# Designing a minibinder against a cytochrome c domain-containing protein

The target is a cytochrome c domain-containing protein, and the sequence used here may be a single domain of it. The binding site pairs a largely hydrophobic loop with a helix in which acidic residues lie among methionines. The binder is a 90-residue miniprotein.

Target sequence: MPLHERARAAEYLRTAPVIIALMGHTEDVVDQKFSVMGGSALHSDGTYYWRRDTAEYVETYGTRLPSAFMEHGGRTDWHAPSLTDEEIMDIDDFFMSLRTQG

Starting design: QIRIYYIIEDKNGNKLYILVSSKKQLRLALLRMKRRAKDLTFRFYSASGRQLTKSELLEIFRKVFGEDSEEFKEFVELLKNFPNIKVAKN

The predicted pose of the binder on its target:
Amino acid sequence: MPLHERARAAEYLRTAPVIIALMGHTEDVVDQKFSVMGGSALHSDGTYYWRRDTAEYVETYGTRLPSAFMEHGGRTDWHAPSLTDEEIMDIDDFFMSLRTQG
Amino acid sequence: QIRIYYIIEDKNGNKLYILVSSKKQLRLALLRMKRRAKDLTFRFYSASGRQLTKSELLEIFRKVFGEDSEEFKEFVELLKNFPNIKVAKN
């Protein structure tokens, strides 16, 4: 991933809405270069969801994101949207339903 | 200014620990309780890990939203109607 695109994707990942502010310090499992307060928190832009610490992996290692996500980020010029409280809660309900099924 | 967390627990004992550090996050906690307190258990804690009492929770909601707010009135009703919202004894 090019460095310019890496930085833009990481910023998008960090600034997208927090759906669930899960507590939990997470540490870099690759080479122990970072740790993230609240690293397991759930973020979403309404289309995709991810952990907060994903941004640090992308920025530090250039971790490849799925091509569909990269196309989506490009279409939005890497500008994270706002979500209403209702949209956030709908995503929360979806996430909670997946956990209760598994 | 707000620095509390809550734990939600399902019937299988699975727990999620959720931070509340803003008015928006406190409102989301209210909305989660409205949607899920029928099925999930909610317990609130200070940053130090001490479980909050009913009086402490009511004061937090009153201070953040105001005594006349819809949010405060809704939280009062939730506490009356859902025993799954657990509070520490005074």
């Amino acid at each position: 991933m090019p460095l310019h695109e890496r930085a833009r994707a990481a910023e998008y990942l960090r600034t997208a809405p927090v759906i669930i502010a899960l507590m939990g310090h997470t540490e870099d499992v690759v080479d122990q270069k970072f740790s993230v307060m609240g690293g397991s928190a759930l973020h979403s832009d309404g289309t995709y969801y991810w952990r907060r610490d994903t941004a640090e992996y992308v920025e530090t290692y250039g971790t490849r994101l799925p091509s569909a996500f990269m196309e989506h980020g490009g279409r939005t010029d890497w500008h994270a949207p706002s979500l209403t409280d209702e949209e956030i809660m709908d995503i929360d309900d979806f996430f909670m339903s997946l956990r209760t099924q598994g | 200014q707000i620095r509390i967390y809550y734990i939600i627990e399902d019937k299988n004992g699975n727990k999620l620990y959720i931070l509340v550090s803003s008015k928006k996050q406190l409102r989301l906690a209210l909305l989660r309780m409205k949607r899920r307190a029928k099925d999930l258990t909610f317990r609130f804690y200070s940053a130090s890990g001490r479980q909050l009492t009913k009086s402490e929770l009511l004061e937090i909601f009153r201070k953040v939203f105001g005594e006349d707010s819809e949010e405060f009135k809704e939280f009062v009703e939730l506490l009356k109607n859902f025993p799954n919202i657990k509070v520490a004894k005074n």

In the starting model, the binder's second strand runs along the target loop from Ile19 to Met23. Binder Tyr17 and Leu19 form backbone hydrogen bonds with target Met23 and Ala21, respectively. The binder's first helix presents leucines and basic side chains to the target helix, which carries Asp85, Ile88, Met89, Asp90, Asp92, Asp93 and Met96.

All structures and effects on binding described here come from computation, not from experiment. Each trial is made from the best design so far and compared with it.

## The second strand and the first helix

Trial 1 makes the mutation Ile18Trp in the binder's second strand and is predicted to diminish binding greatly. The isoleucine rests against target Ile20, whereas the tryptophan variant cannot be placed on the target with confidence. The indole may be too bulky for a spot where the backbones run close together.

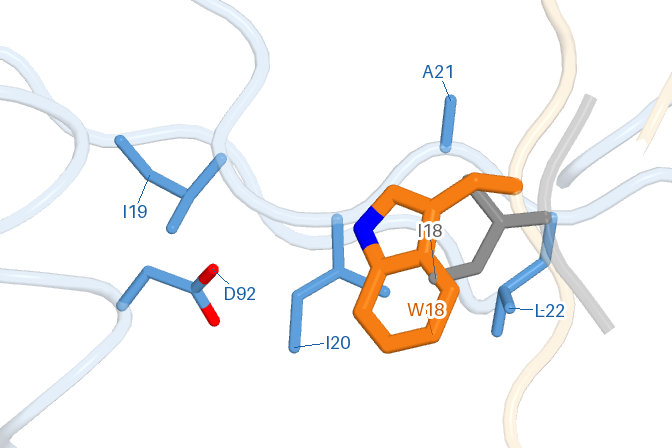
Ile18Trp is shown beside target Ile19, Ile20, Ala21, Leu22 and Asp92, with the old side chain in gray, the new one in orange and target residues in blue. These views use one predicted model apiece and draw its polar contacts as dashes; the text follows the consensus of the predictions, so the two can differ.

Trial 2 combines Ile18Leu, Lys24Arg, Arg27Glu and Arg35Gln, for a large predicted loss. In the starting design, binder Lys24 and Arg27 form salt bridges with target Asp85, and binder Arg35 pairs with target Asp90 and Asp93. The variant has no reliable binding geometry. Removing and reversing positive charge opposite an acidic helix is a plausible cause, though it cannot be separated from the change beside target Ile20.

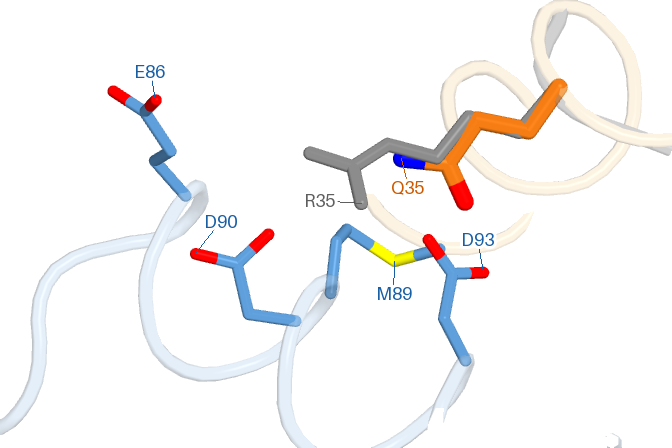
Arg35Gln is shown near target Glu86, Met89, Asp90 and Asp93, with the variant overlaid on the earlier design's pose.

Trial 3, with Leu16Arg, Ile18Val, Leu31Phe and Arg35Leu, is computed to be highly unfavorable. Binder Leu16 originally nestles among target Leu22, Met96 and Arg99, while binder Leu31 and Arg35 both lean on target Met89. The new complex is too uncertain to interpret. An arginine next to target Arg99 and the loss of a helix charge could both hurt, but no single mutation can be blamed.

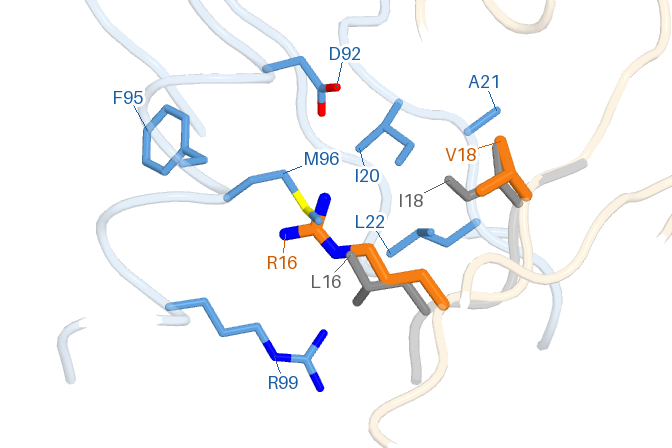
Leu16Arg and Ile18Val are shown with target Ile20, Ala21, Leu22, Asp92, Phe95, Met96 and Arg99.

Trial 4 introduces Lys24Glu alone and is predicted to be severely damaging. The lysine, in the binder's first helix, forms a salt bridge with target Asp85, and with glutamate there no dependable complex emerges. Repulsion between the carboxylates is the likely explanation.

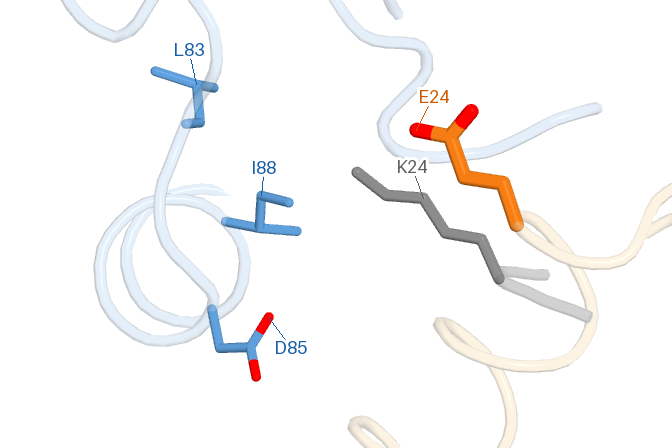
Lys24Glu is shown beside target Leu83, Asp85 and Ile88.

## Around the target's methionines

Trial 5 makes Tyr5Ile in the binder's first strand, and the result is expected to be a weaker binder. Both side chains contact target Met23, so the contacts alone do not explain the difference. An aromatic ring may suit the methionine's polarizable sulfur better than a branched aliphatic group does.

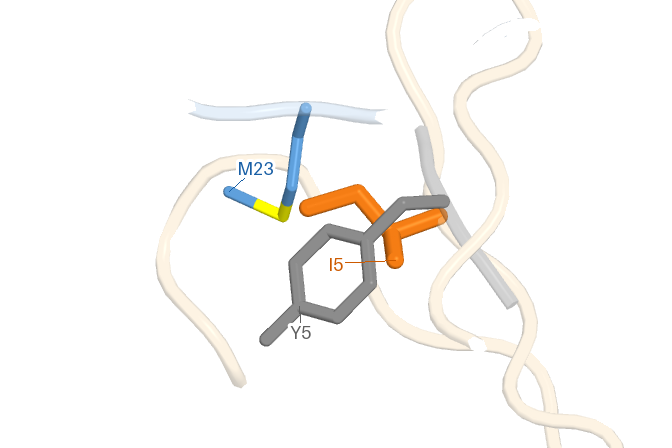
Tyr5Ile is shown next to target Met23.

Trial 6 makes Leu40Tyr in a binder loop and is predicted to boost binding. The leucine has no lasting contact with the target, but the tyrosine reaches target Met96, probably covering more of its nonpolar surface. Nearby, binder Arg36 gains a salt bridge with target Asp92, while binder Arg32 loses its close packing against that aspartate. Leu40Tyr is carried forward in the best design so far.

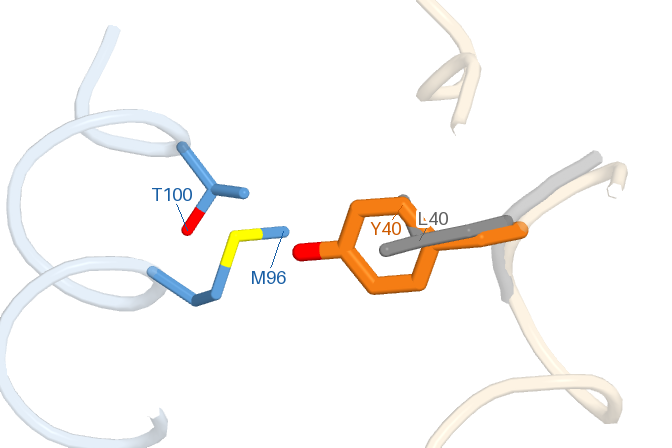
Leu40Tyr is shown with target Met96 and Thr100.

Trial 7 combines Leu16Thr, Lys24Glu, Gln25Ser and Ser69Asp and is computed to be strongly unfavorable. Binder Thr16 keeps target Met96 but no longer reaches target Leu22 or Arg99, and binder Glu24 gives up the salt bridge with target Asp85. Binder Ser25 loses a faint contact with target Ala21, while binder position 69 engages nothing on the target before or after. Binder Ile8 picks up contact with target Met96. The changes at binder positions 16 and 24 are the likeliest causes, the latter in keeping with trial 4.

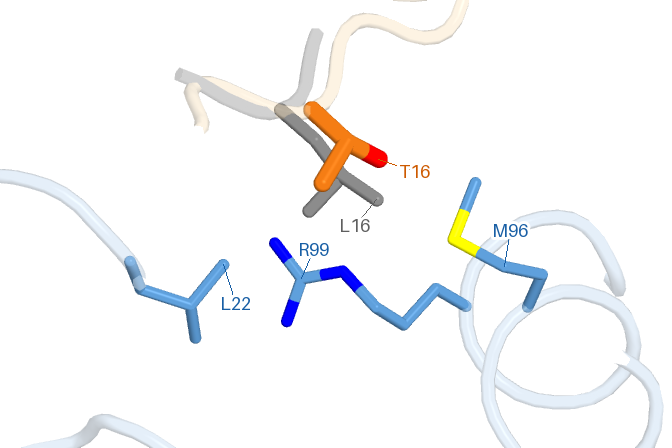
Leu16Thr is shown among target Leu22, Met96 and Arg99.

Trial 8 combines Leu19Trp, Leu31Gln, Lys86Ile and Val87Met, for a predicted gain. Binder Trp19 preserves the backbone hydrogen bond with target Ala21 and adds side-chain contact with target Met23. Binder Gln31 stays against target Met89 but leaves target Asp85. Elsewhere, binder Ile18 gains contact with target Ala21, as binder Leu28 does with target Asp85 and Met89. Binder loop positions 86 and 87 have no consistent target contact in either design.

The indole against methionine is an attractive explanation, but no variant isolates it. All four mutations join Leu40Tyr in the best design so far.

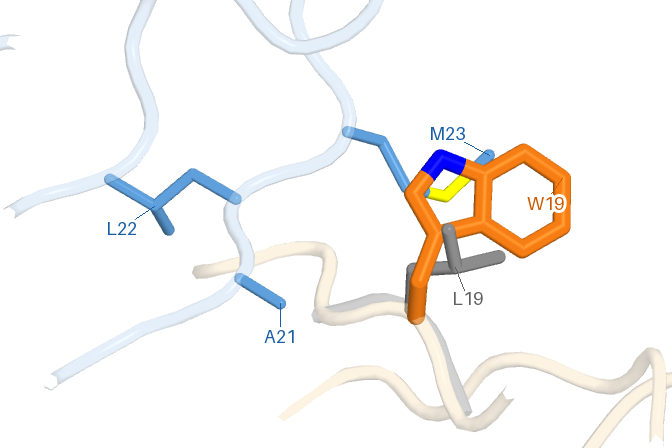
Leu19Trp is shown alongside target Ala21, Leu22 and Met23.

## Along the target loop

Trial 9, Gln25Asn in the binder's first helix, is predicted to diminish binding. The glutamine only grazes target Ala21, and asparagine, one methylene shorter, has no stable contact. Reach may matter here, although so faint a contact is a thin explanation.

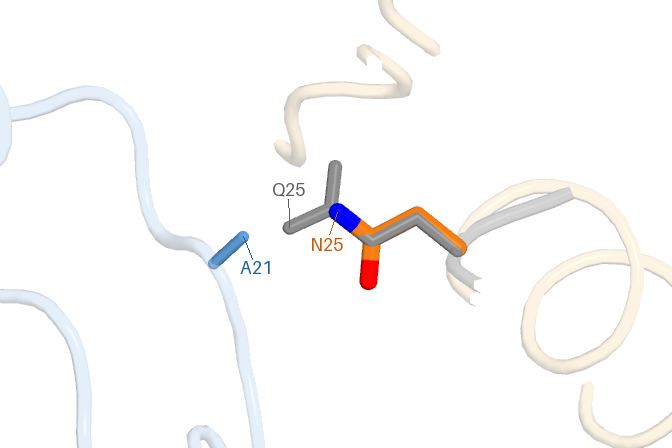
Gln25Asn is shown near target Ala21.

In trial 10, Tyr17Asn is predicted to be tolerated, leaving binding about the same. Like the tyrosine, the asparagine lies against target Met23 and forms a backbone hydrogen bond with it. That bond needs no particular side chain, which may be why the ring is dispensable. The best design so far keeps Tyr17.

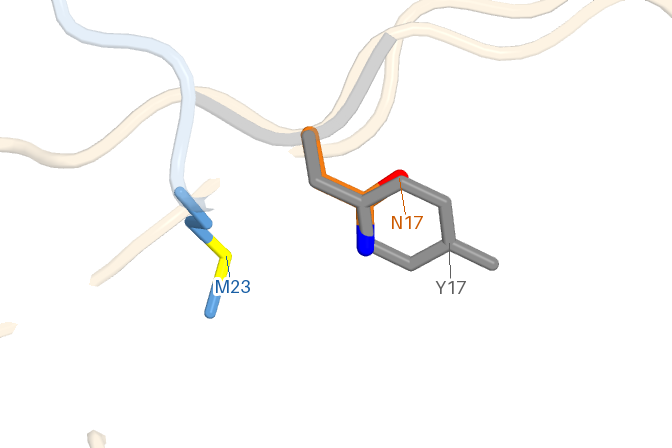
Tyr17Asn is shown beside target Met23.

Trial 11 makes Ile18Met and gives a large predicted loss. The isoleucine contacts target Ile20 and Ala21, but the methionine retains only the former, and binder Leu16 also comes away from target Met96. Taken with the tryptophan of trial 1, this suggests that hydrophobicity is not enough. Isoleucine's compact, beta-branched shape favors a strand conformation and may fit the target loop more closely.

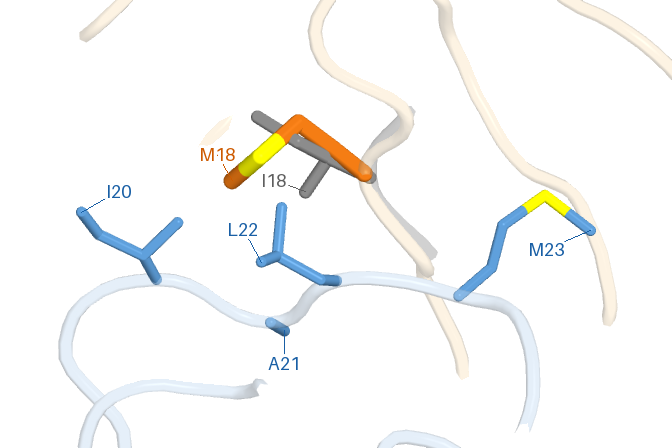
Ile18Met is shown with target Ile20, Ala21, Leu22 and Met23.

Trial 12 brings together Leu16Tyr, Tyr17Lys, Arg32Ala and Arg36Asn, and is expected to give a much weaker binder. Before the change, binder Arg32 links both parts of the site, hydrogen bonding to the backbone of target Ile19, lying against target Met89 and pairing with target Asp92. Binder Arg36 engages target Asp92, Asp93 and Met96. The variant's placement is uncertain. Losing these arginines could account for the result, though the strand mutations may contribute.

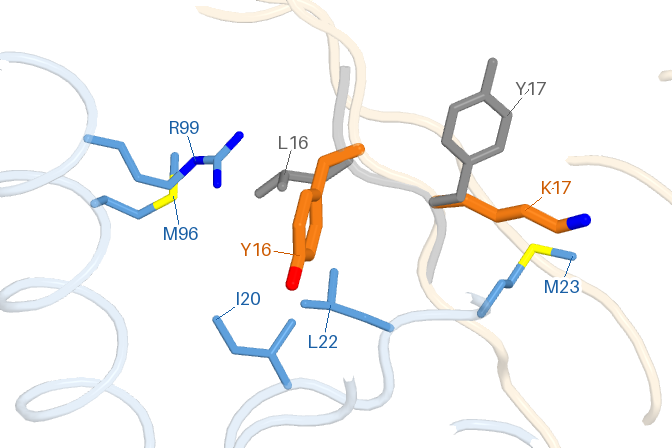
Leu16Tyr and Tyr17Lys are overlaid on the earlier design's pose, near target Ile20, Leu22, Met23, Met96 and Arg99.

## Facing the target's acidic helix

Trial 13, Arg27Gln, is computed to be unfavorable. The arginine forms a salt bridge with target Asp85, which the neutral glutamine merely brushes. The neighboring binder Leu28 also loses contact with target Asp85 and Met89, so the charge pair may help hold this part of the helix against the target.

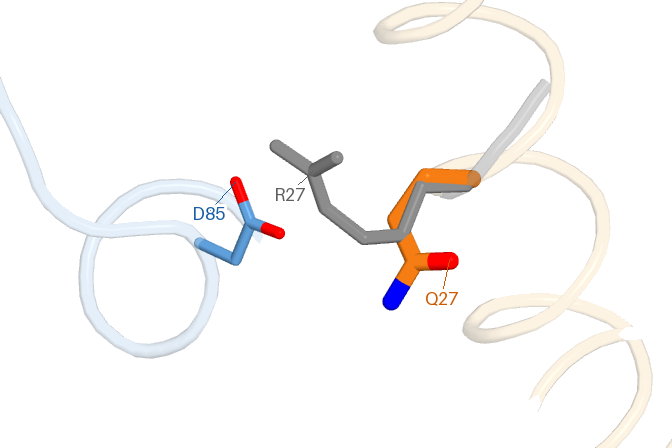
Arg27Gln is shown next to target Asp85.

Trial 14 makes Arg36Val and is predicted to diminish binding sharply. The arginine forms salt bridges with target Asp92 and Asp93 while resting against target Met96. Valine maintains none of these, and binder Ile18 loses contact with target Ala21. A short, uncharged side chain appears to lack both the reach and the chemistry for this position.

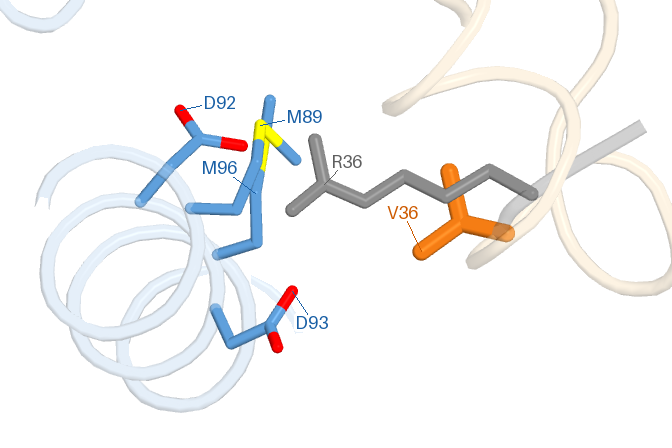
Arg36Val is shown with target Met89, Asp92, Asp93 and Met96.

In trial 15, Leu28Glu is predicted to be highly damaging. The leucine fits against target Asp85, Ile88 and Met89, and the glutamate variant yields no trustworthy arrangement of the two proteins. A carboxylate here would probably have to shed water among nonpolar side chains while sitting beside another negative charge.

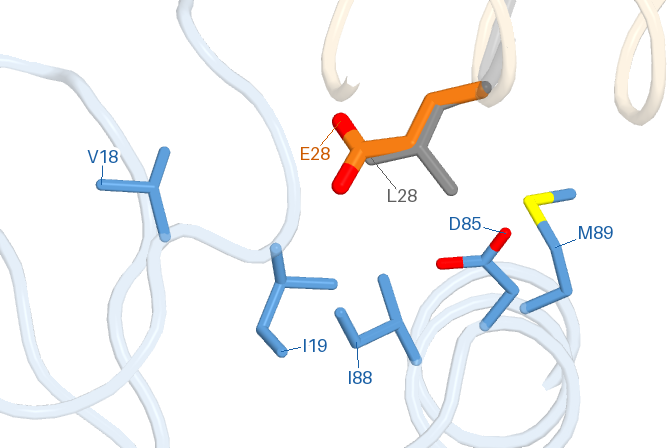
Leu28Glu is overlaid on the earlier design's pose, among target Val18, Ile19, Asp85, Ile88 and Met89.

Trial 16, Arg36Tyr, is a large predicted loss. The tyrosine contacts target Met89 and Met96, and hydrogen bonds to target Asp92 and the backbone of target Asp93. Binder Tyr40 also gains contact with target Thr100. The arginine's salt bridges are gone, however. Since valine and a well-connected tyrosine both fare poorly, positive charge seems to be what this position chiefly needs.

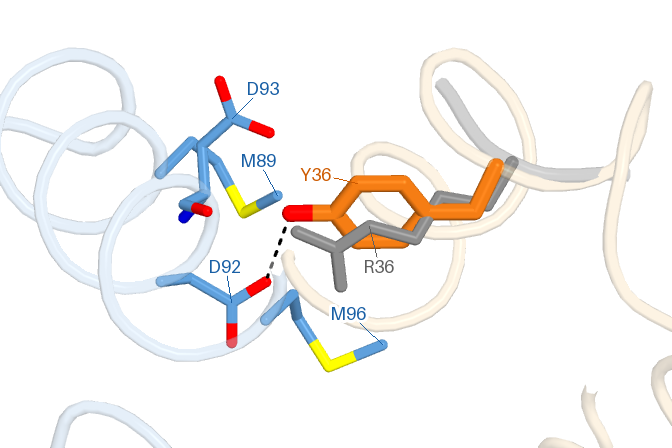
Arg36Tyr is shown with target Met89, Asp92, Asp93 and Met96.

## Across the loop and the helix

Trial 17 combines Tyr17Phe, Ile18Trp, Arg36Leu and Tyr40Trp and is computed to be very unfavorable. The earlier design meets target Met23, Ile20, Ala21, Asp92, Asp93 and Met96 through these positions, but the variant cannot be positioned reliably. It repeats the tryptophan of trial 1 and removes the charge at binder position 36, either of which might suffice. Little can be concluded about the other two mutations.

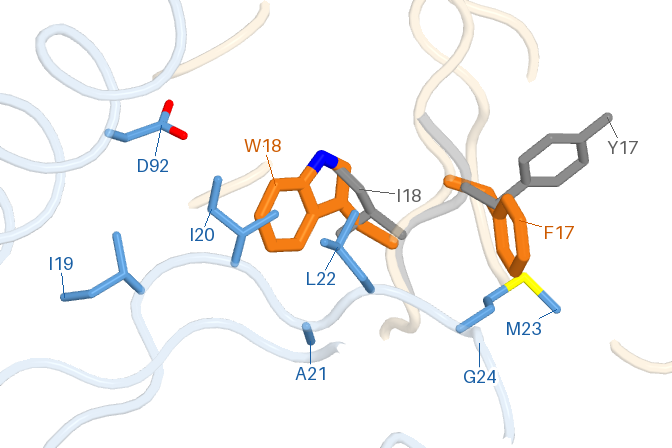
Tyr17Phe and Ile18Trp are overlaid on the earlier design's pose, beside target Ile19 through Gly24 and Asp92.

Trial 18, with Leu16Trp, Tyr17Arg, Trp19Thr and Arg36Phe, is expected to produce a far weaker binder. Its modelled complex is too doubtful for new contacts to be assigned. Tryptophan may crowd the space that binder Leu16 fills between target Leu22, Met96 and Arg99. Threonine removes the indole that meets target Met23, and phenylalanine cannot form salt bridges with target Asp92 or Asp93. The share of each mutation is unknown.

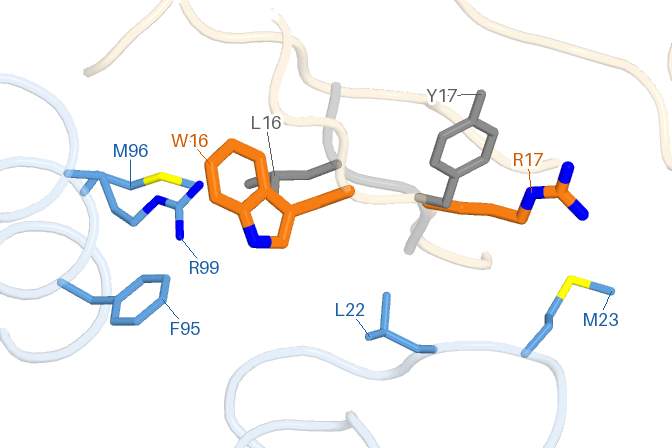
Leu16Trp and Tyr17Arg are shown with target Leu22, Met23, Phe95, Met96 and Arg99.

Trial 19 makes Lys24Glu, Gln31Leu, Arg36Tyr and Tyr40Ala, which together are predicted to be severely damaging. In the best design so far, binder Lys24 only skims target Leu83, Asp85 and Ile88, and the glutamate keeps just a light touch on the last of these. Binder Leu31 holds target Met89 and regains target Asp85. Binder Tyr36 contacts target Asp92 and Met96, with a hydrogen bond to the aspartate in place of the arginine's salt bridges, while binder Ala40 falls short of target Met96.

In addition, binder Leu28 loses target Asp85 and Met89, and binder Arg35 loses its salt bridge with target Asp90. The outcome agrees with the separate trials of Lys24Glu and Arg36Tyr, but does not reveal what the other two mutations do alone.

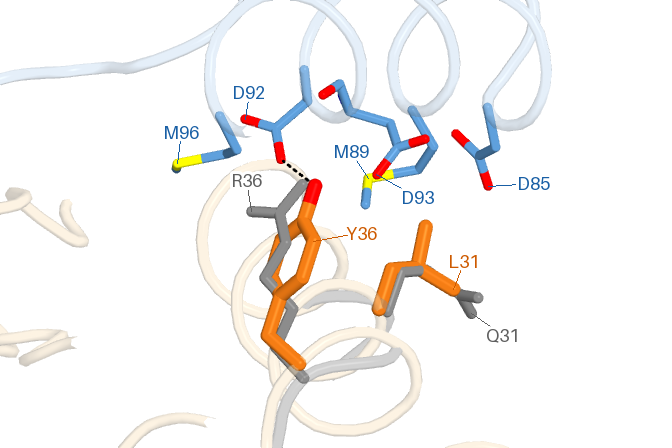
Arg36Tyr and Gln31Leu are shown with target Asp85, Met89, Asp92, Asp93 and Met96.

## The whole interface

The best design overall comes from trial 8 and carries Leu19Trp, Leu31Gln, Leu40Tyr, Lys86Ile and Val87Met. It is expected to be a much stronger binder than the starting design, and its interface is modelled with confidence.

Final design: QIRIYYIIEDKNGNKLYIWVSSKKQLRLALQRMKRRAKDYTFRFYSASGRQLTKSELLEIFRKVFGEDSEEFKEFVELLKNFPNIIMAKN

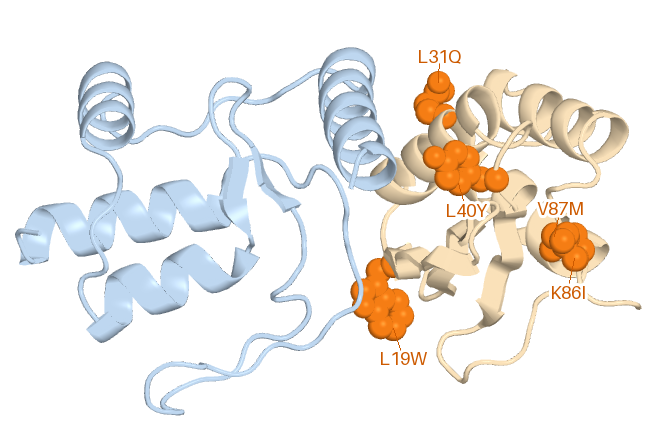
The final complex is shown with the target in pale blue, the binder in pale orange and the side chains that differ from the start as orange spheres.

Along the target loop, the predictions favor a binder strand that hydrogen bonds to the backbone of target Ala21 and Met23 and carries medium-sized hydrophobic side chains. Binder Ile18 fits against target Ile20 and Ala21, and binder Leu16 sits between target Leu22, Met96 and Arg99. Binder position 17 is more permissive, accepting tyrosine or asparagine. Aromatic rings appear to suit the flanking methionines, with binder Tyr5 at target Met23 and binder Tyr40 at target Met96. Binder Trp19 at target Met23 and binder Gln31 at target Met89 are supported only as part of a group.

Against the target helix, the predictions favor a nonpolar Leu28 on the binder, meeting target Ile88 and Met89, surrounded by long, positively charged side chains. Binder Arg27, Arg32, Arg35 and Arg36 together cover target Asp85, Asp90, Asp92 and Asp93, although only binder Arg27 and Arg36 are tested singly.

The predictions argue against glutamate at binder positions 24 and 28, tryptophan or methionine at 18, and neutral replacements for the arginines at 27 and 36. Shortening binder Gln25 to asparagine or exchanging binder Tyr5 for isoleucine carries a smaller predicted cost. Opposite target Asp92 and Asp93, they favor keeping the positive charge even when a neutral side chain offers new packing and hydrogen bonds.